The target is the ATP-binding domain of the putative DNA 3'-5' helicase Rad25 from Halobacterium salinarum.

Target sequence: VDRFEDASAGVLVGPPGSGKTVAAMGALESVGGETLVLVPSRELATQWREELLANTSLTGDQIGEYHGGEKRVRPVTIATYQTAGMDRHRHVFDDREWGLIVYDEVHHIPAEVARRSASLQSKHRLGLTATPVREDDKEADIYTLVGRPI

Starting minibinder: QKPSSKERQEFAQKVIKKVEEEAKKEGVDVDSPKNEQILFILFLFAEQYKESKDYSPKLFKFFNSNLELLEKQEFAKSKDAKILLRIFKKILSQ

Folding the sequences together gives this model.
Amino acid sequence: VDRFEDASAGVLVGPPGSGKTVAAMGALESVGGETLVLVPSRELATQWREELLANTSLTGDQIGEYHGGEKRVRPVTIATYQTAGMDRHRHVFDDREWGLIVYDEVHHIPAEVARRSASLQSKHRLGLTATPVREDDKEADIYTLVGRPI
Amino acid sequence: QKPSSKERQEFAQKVIKKVEEEAKKEGVDVDSPKNEQILFILFLFAEQYKESKDYSPKLFKFFNSNLELLEKQEFAKSKDAKILLRIFKKILSQ
């Protein structure tokens, strides 16, 4: 059985509902160190928090949010692209060596975050993007990259 | 034998720098926001390639299948995106 530790970086491409977020949460639990989750909006940050609490062993005090409404860094930190792109917040992200960075809806990454993220130190990187249309059901098995959950 | 995270990251940085240099010769504005988004996604694919190519046939097969799916995304069908993807694949095949 292959595990995410064998694939230290990648992109998951698949339609909505294909399990990309659940697979990313499995990767998060299998790697060591601190995790950064970058999302395009505060609404998605809240959804990520709820899904982590529901689908992982993480507790509420292990999950932080870093955006306009909250500035908390925890072992798992969920930040918006907008806040991660602000110069006054750069040190929070640049001064760490991350175990995993997850880029949700990576096709919406702002240019300034993209440029800096390529220089951030992280053991693993995982981008998530959705297909709008499936033409031939040719998706790769997303669990090959991240390993099967239970 | 498996590359370190630093070696993987440095490989991907070098690949993307070469993609940018070649794309500029074809008139692509590599500094446009849309093209920087695509280039970052290709950076992630370059890291995956480095991790998989010589170490896991299963992961390398996944890399190729996943890249094909990316090329079908609407954001990857622009004139510039097609040029960037073609150059990216050419550089990796070297």

All structures and binding effects here are model predictions, and experiments might show something different.

Problem: What does R8V+E36A+L44F do to the starting binder, our first incumbent?

Solution: It is predicted to bind far more weakly. On the binder, Val8 loses Arg8's hydrogen bonds to the backbone of target Ser122 and Lys123, and Ala36 loses Glu36's salt bridge to target Arg115. The bulkier Phe44 reaches further across the target's strands, but the pose shifts. No single replacement can be blamed.

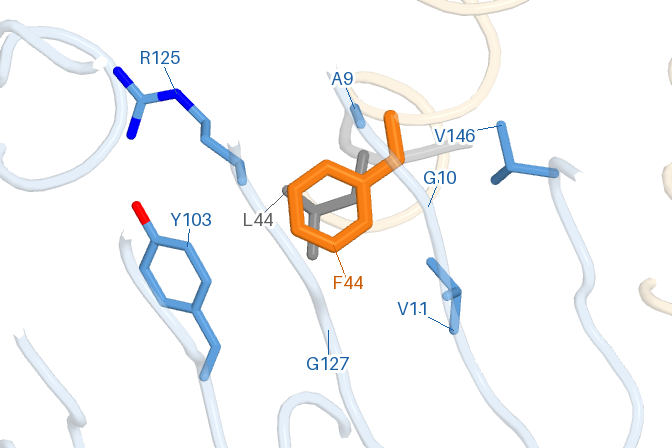
L44F, with the old side chain gray, the new one orange and target residues, including Val11, Tyr103 and Arg125, blue. These views use one predicted model apiece and draw its polar contacts as dashes; the text goes by what most predictions agree on, which may be fewer bonds.

Problem: How does F43H+F45W+E51V, all in helix 2, fare?

Solution: It is expected to hurt greatly. Binder His43 gives up Phe43's contacts with target Ala118 and Arg125, and Val51 cannot keep Glu51's hydrogen bond to target Ser8. Binder Trp45, though larger, still meets only target Val11.

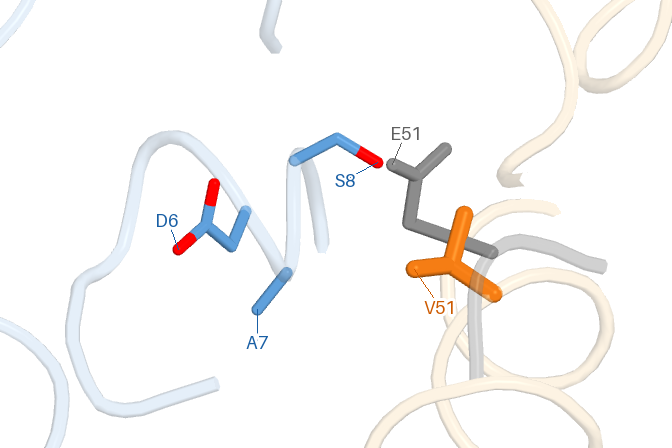
E51V beside target Asp6, Ala7 and Ser8.

Problem: What follows from R8S+L59M+F62R, in helices 1 and 3?

Solution: Predicted binding is far weaker, and the binder cannot be placed reliably. Serine is probably too short for binder Arg8's hydrogen bonds, while Arg62 brings charge where Phe62 meets the target's nonpolar Ala140 and Leu145.

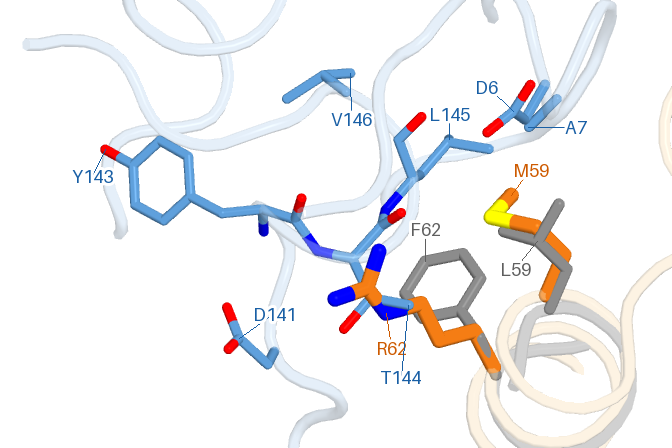
F62R+L59M overlaid on the incumbent's pose, near target Asp6, Thr144 and Leu145.

Problem: Does Q37D+L59F+F62V help or hurt?

Solution: It is expected to hurt badly, and its new contacts are uncertain. Aspartate lacks the amide with which binder Gln37 can bond to the backbone of target Ile109, and valine may underfill binder Phe62's place against target Leu145.

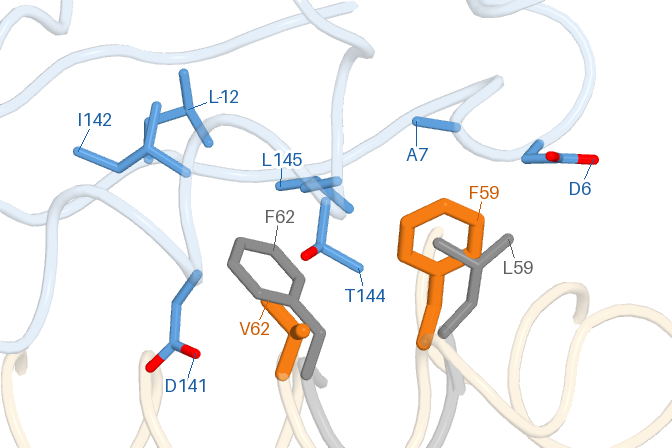
F62V+L59F near target Asp6, Leu12 and Leu145.

Problem: What about R8M+Q9V+K58L?

Solution: This design is predicted to bind more weakly. Binder Leu58 gains contact with target Thr144, but Met8 and Val9 only graze the surface. Their nonpolar side chains cannot reproduce helix 1's hydrogen bonds to the backbone of target Ala118, Leu120, Ser122 and Lys123, a plausible cost.

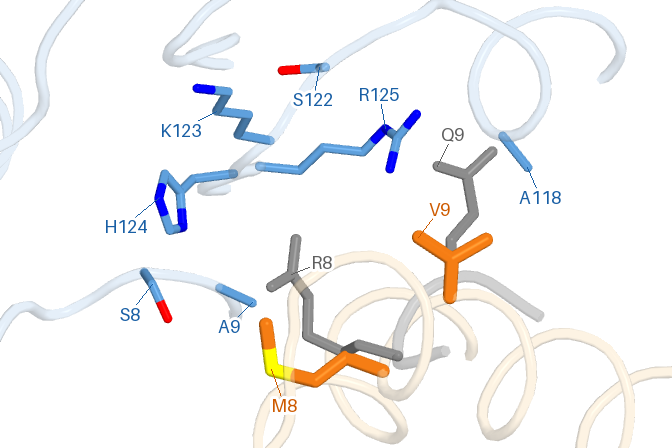
R8M+Q9V near target Ala118, Ser122 and Lys123.

Problem: Which way does Q37K+L59H+L69Y move binding?

Solution: The prediction is weaker binding. Binder Lys37 still touches target Ile109 but loses the hydrogen bond, and His59 gives up most of Leu59's packing against target Asp6, Ala7 and Thr144. Binder Tyr69 simply keeps the contact with target Val13.

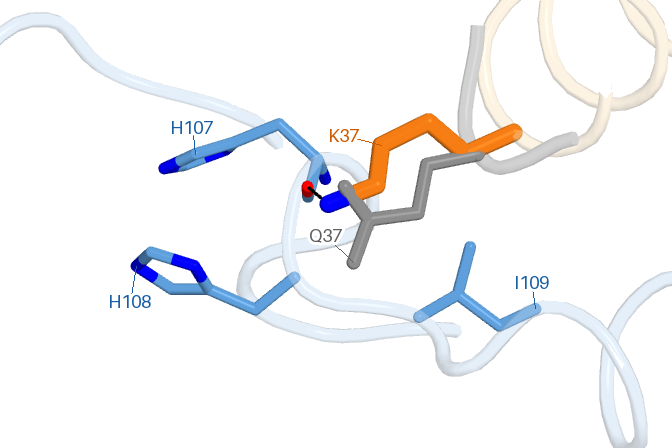
Q37K beside target His107, His108 and Ile109.

Problem: How does L44Y+F45R+L59F compare with the incumbent?

Solution: It is predicted to bind far more weakly, with no dependable placement. Binder Leu44 and Phe45 both cover target Val11, and a larger ring and a charge may suit that nonpolar spot poorly.

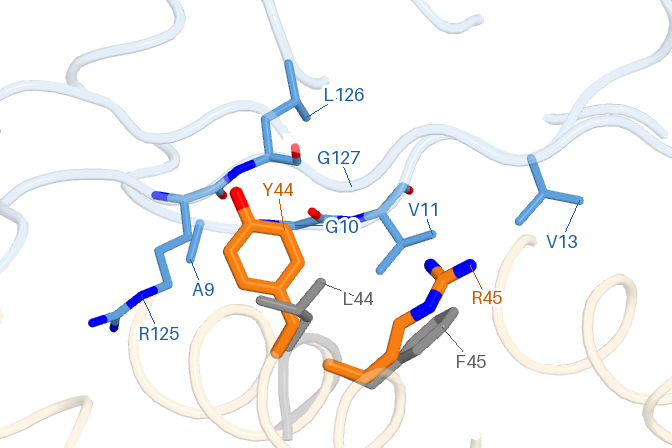
L44Y+F45R overlaid on the incumbent's pose, near target Val11 and Arg125.

Problem: What should we expect from Q37L+F45S+N66W?

Solution: A large loss in predicted binding, with the pose unresolved. The binder loses two amides that bond to the target's backbone, Gln37 at Ile109 and Asn66 at Val11 and Val13, as well as the ring of Phe45.

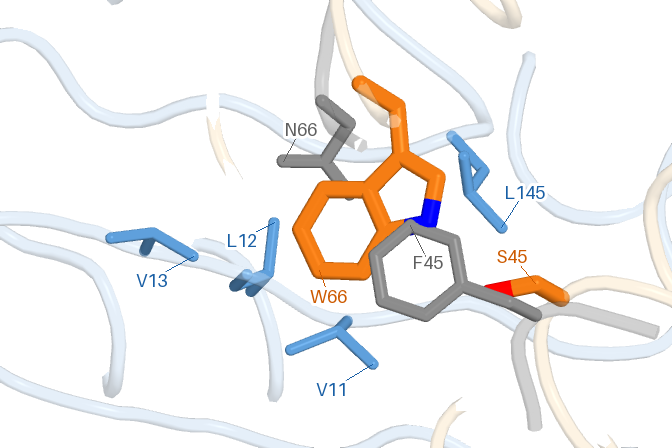
N66W+F45S near target Val11, Val13 and Leu145.

Problem: Where does F45R+K58L+Q73H leave the binder?

Solution: It is expected to bind far more weakly. Yet binder Arg45 adds a hydrogen bond to target Val11, and His73 trades Gln73's bond to target Thr131 for bonds to Thr129 and Ala130. Leu58 makes no lasting contact. Charge beside a nonpolar residue, or binder Asn66's lost bond to target Val13, may outweigh the gains.

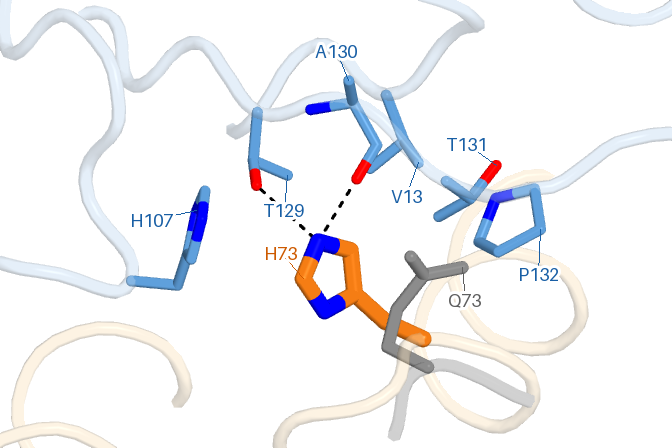
Q73H beside target Thr129, Ala130 and Thr131.

Problem: What is the effect of K2L+I41L+L59F?

Solution: It is expected to hurt greatly. Binder Leu2 loses Lys2's hydrogen bond to target Asp6, Leu41 exchanges target His107 for Val11, and Phe59 leaves Leu59's partners behind. The pose shifts, suggesting that shape matters even among nonpolar side chains.

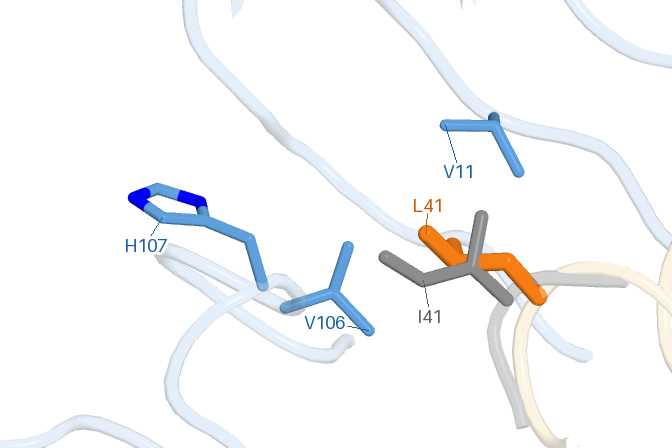
I41L near target Val11, Val106 and His107.

Problem: What does the loop replacement Q73W do alone?

Solution: Predicted binding becomes far weaker, and no clear pose emerges. Binder Gln73 lies against target Val13 and bonds to the backbone of Thr131. A rigid indole probably fits there poorly.

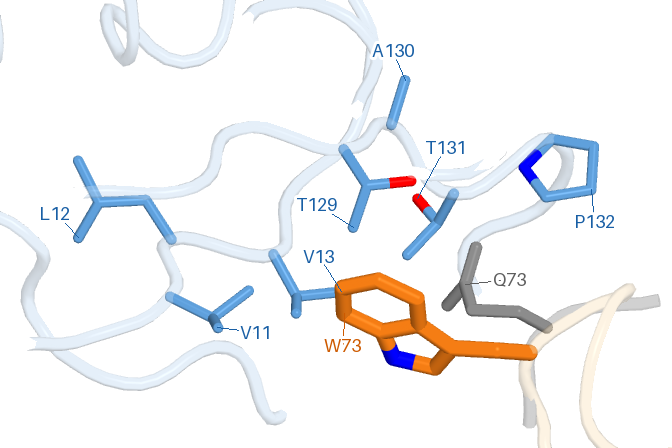
Q73W overlaid on the incumbent's pose, near target Val13 and Thr131.

Problem: How does E36I+S65E+Q73E fare?

Solution: It is predicted to bind more tightly and becomes the incumbent, carrying all three replacements forward. Binder Ile36 rests against target Ala111 and Arg115 without Glu36's salt bridge, though binder Asp31 pairs with that arginine. Glu73, shaped like glutamine, keeps the bond to target Thr131, while Glu65 has no lasting target partner. These contacts do not clearly explain the gain.

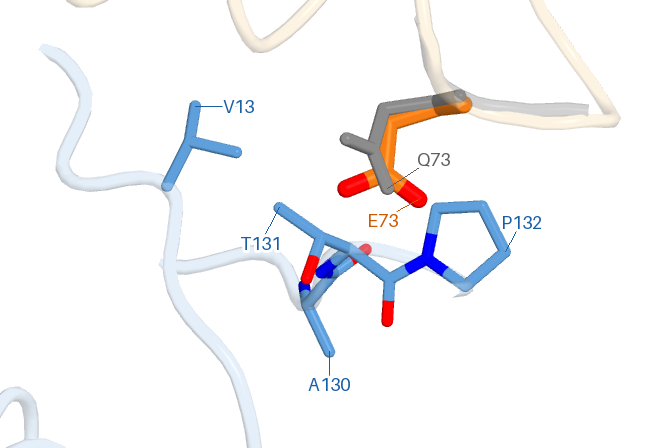
Q73E beside target Val13 and Thr131.

Problem: What does K2R+D31E+I36R do to this incumbent?

Solution: Predicted binding is essentially unchanged, so the incumbent stays. Binder Arg2 gains a hydrogen bond to target Asp6, and Glu31 preserves the salt bridge to target Arg115. Binder Arg36 puts a like charge near that same arginine, so gains and costs may cancel.

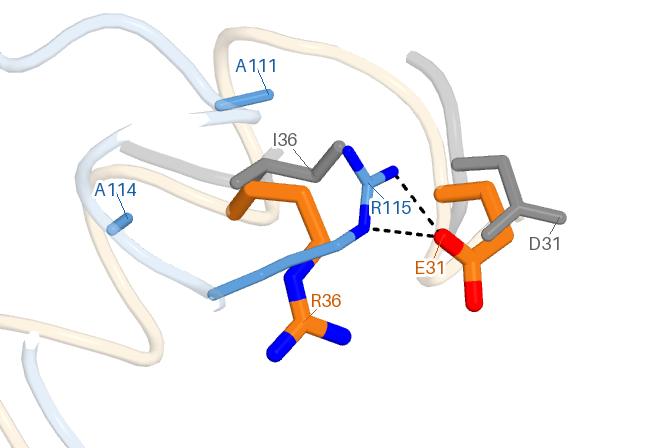
I36R+D31E near target Ala111, Ala114 and Arg115.

Problem: And L44S+E51H+E73R?

Solution: This design is predicted to bind far more weakly, its position uncertain. It removes binder Leu44's bulk from target Val11, Tyr103 and Arg125, and replaces the glutamates that bond to target Ser8 and Thr131. Any of these could contribute.

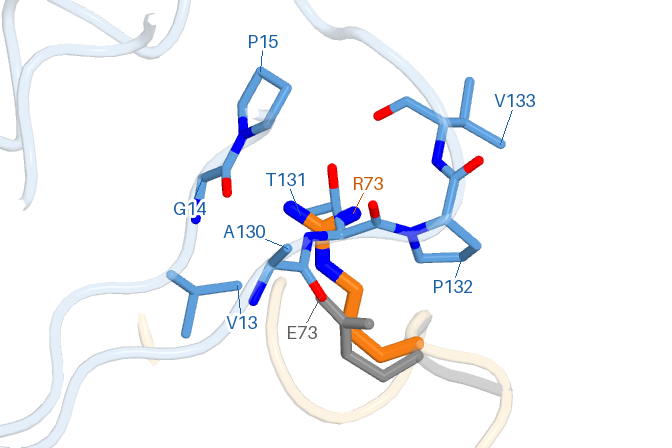
E73R overlaid on the incumbent's pose, near target Val13 and Thr131.

Problem: What happens with E47K, in helix 2?

Solution: It is expected to hurt severely. Binder Glu47 forms a salt bridge with target Arg125, whereas Lys47 sets positive against positive. Hydrogen bonds from binder Gln13 and Glu51 also lapse. Turning attraction into repulsion is the likely cause.

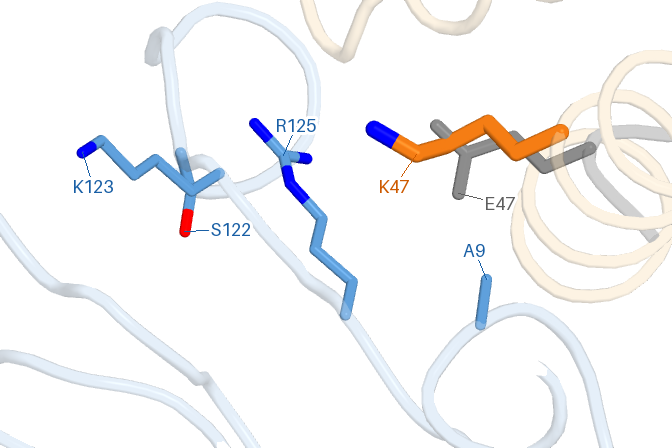
E47K near target Lys123 and Arg125.

Problem: What does L44S do by itself?

Solution: It is predicted to bind far more weakly, again without a trustworthy pose. Small, polar serine probably leaves a gap over target Val11 and Tyr103. This replacement alone could account for the result of L44S+E51H+E73R.

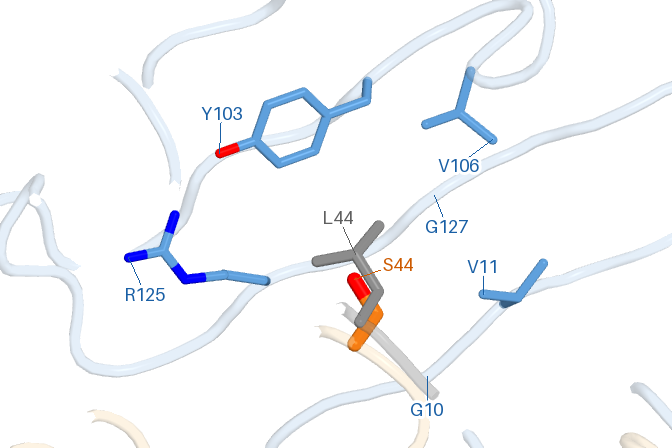
L44S near target Val11, Tyr103 and Arg125.

Problem: Does K2Y+I41H+K58T help or hurt?

Solution: It is expected to hurt greatly. Binder positions 2 and 58 only brush the target before and after. His41 keeps Ile41's partners, target Val106 and His107, but binder Gln37 and Leu44 lose touch with target His108 and Tyr103, respectively. A polar ring may unsettle this packing, though its effect is not isolated.

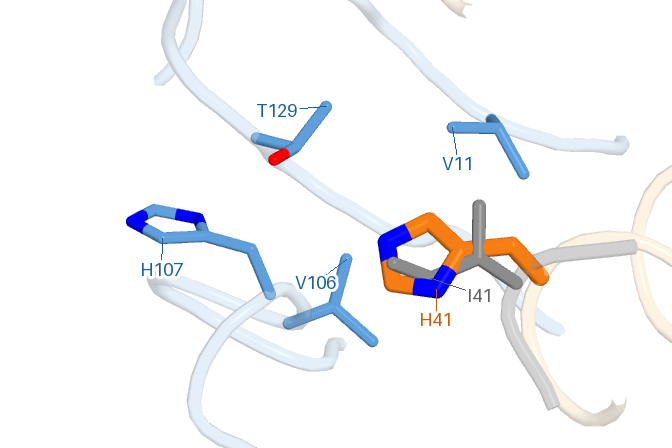
I41H beside target Val106 and His107.

Problem: What happens with N66Q, in helix 3?

Solution: The design is predicted to bind more tightly and becomes the incumbent. Binder Gln66 bonds to the backbone of target Val13, just as Asn66 does. The extra methylene may let the amide reach it more comfortably, but the contacts alone do not show why it helps.

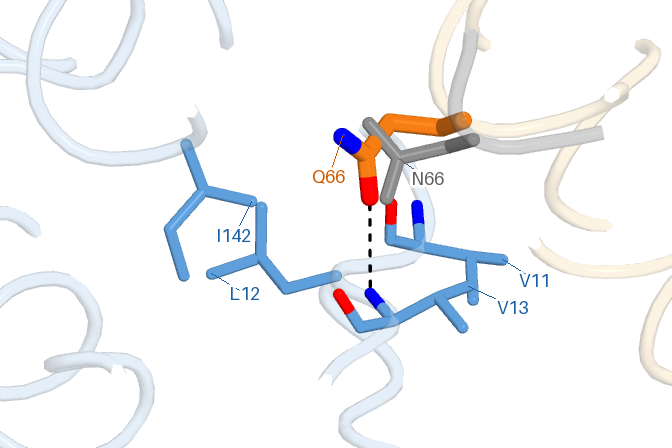
N66Q beside target Val11, Leu12 and Val13.

The best design overall carries E36I+S65E+N66Q+Q73E and is predicted to bind far more tightly than the start, with a confidently modelled interface.

Final sequence: QKPSSKERQEFAQKVIKKVEEEAKKEGVDVDSPKNIQILFILFLFAEQYKESKDYSPKLFKFFNEQLELLEKEEFAKSKDAKILLRIFKKILSQ

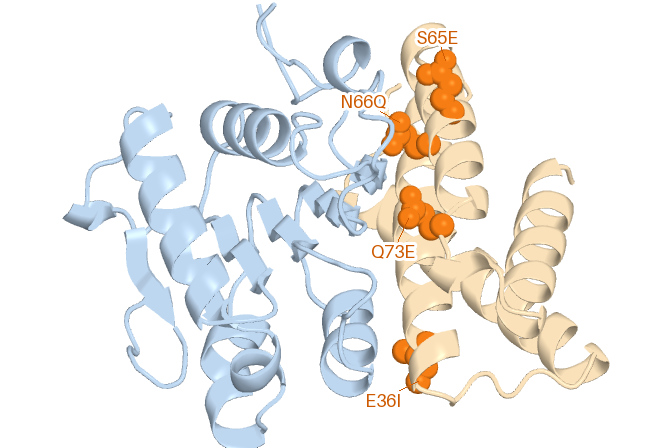
The final complex, with the target pale blue, the binder pale orange and side chains that differ from the start as orange spheres.

What, then, does this target want? The predictions favor a nonpolar core on binder helix 2. Phe40, never varied here, and Ile41 sit around target Val106, Phe43 meets target Ala118, and Leu44 and Phe45 cover target Val11. Single replacements argue most directly for leucine's bulk at 44 and a negative charge at 47, facing target Arg125.

Around that core, they favor polar binder side chains that reach the target's backbone: Arg8, Gln9, Gln13, Gln37, Glu51 and glutamine rather than asparagine at 66. Position 73 suits glutamate or glutamine, and 36 accepts isoleucine. Leu59 and Phe62 appear worth keeping, although they change only in combinations.

The predictions disfavor serine at 44, lysine at 47 and tryptophan at 73, and, less directly, polar or charged replacements elsewhere in the core, even when they add a hydrogen bond.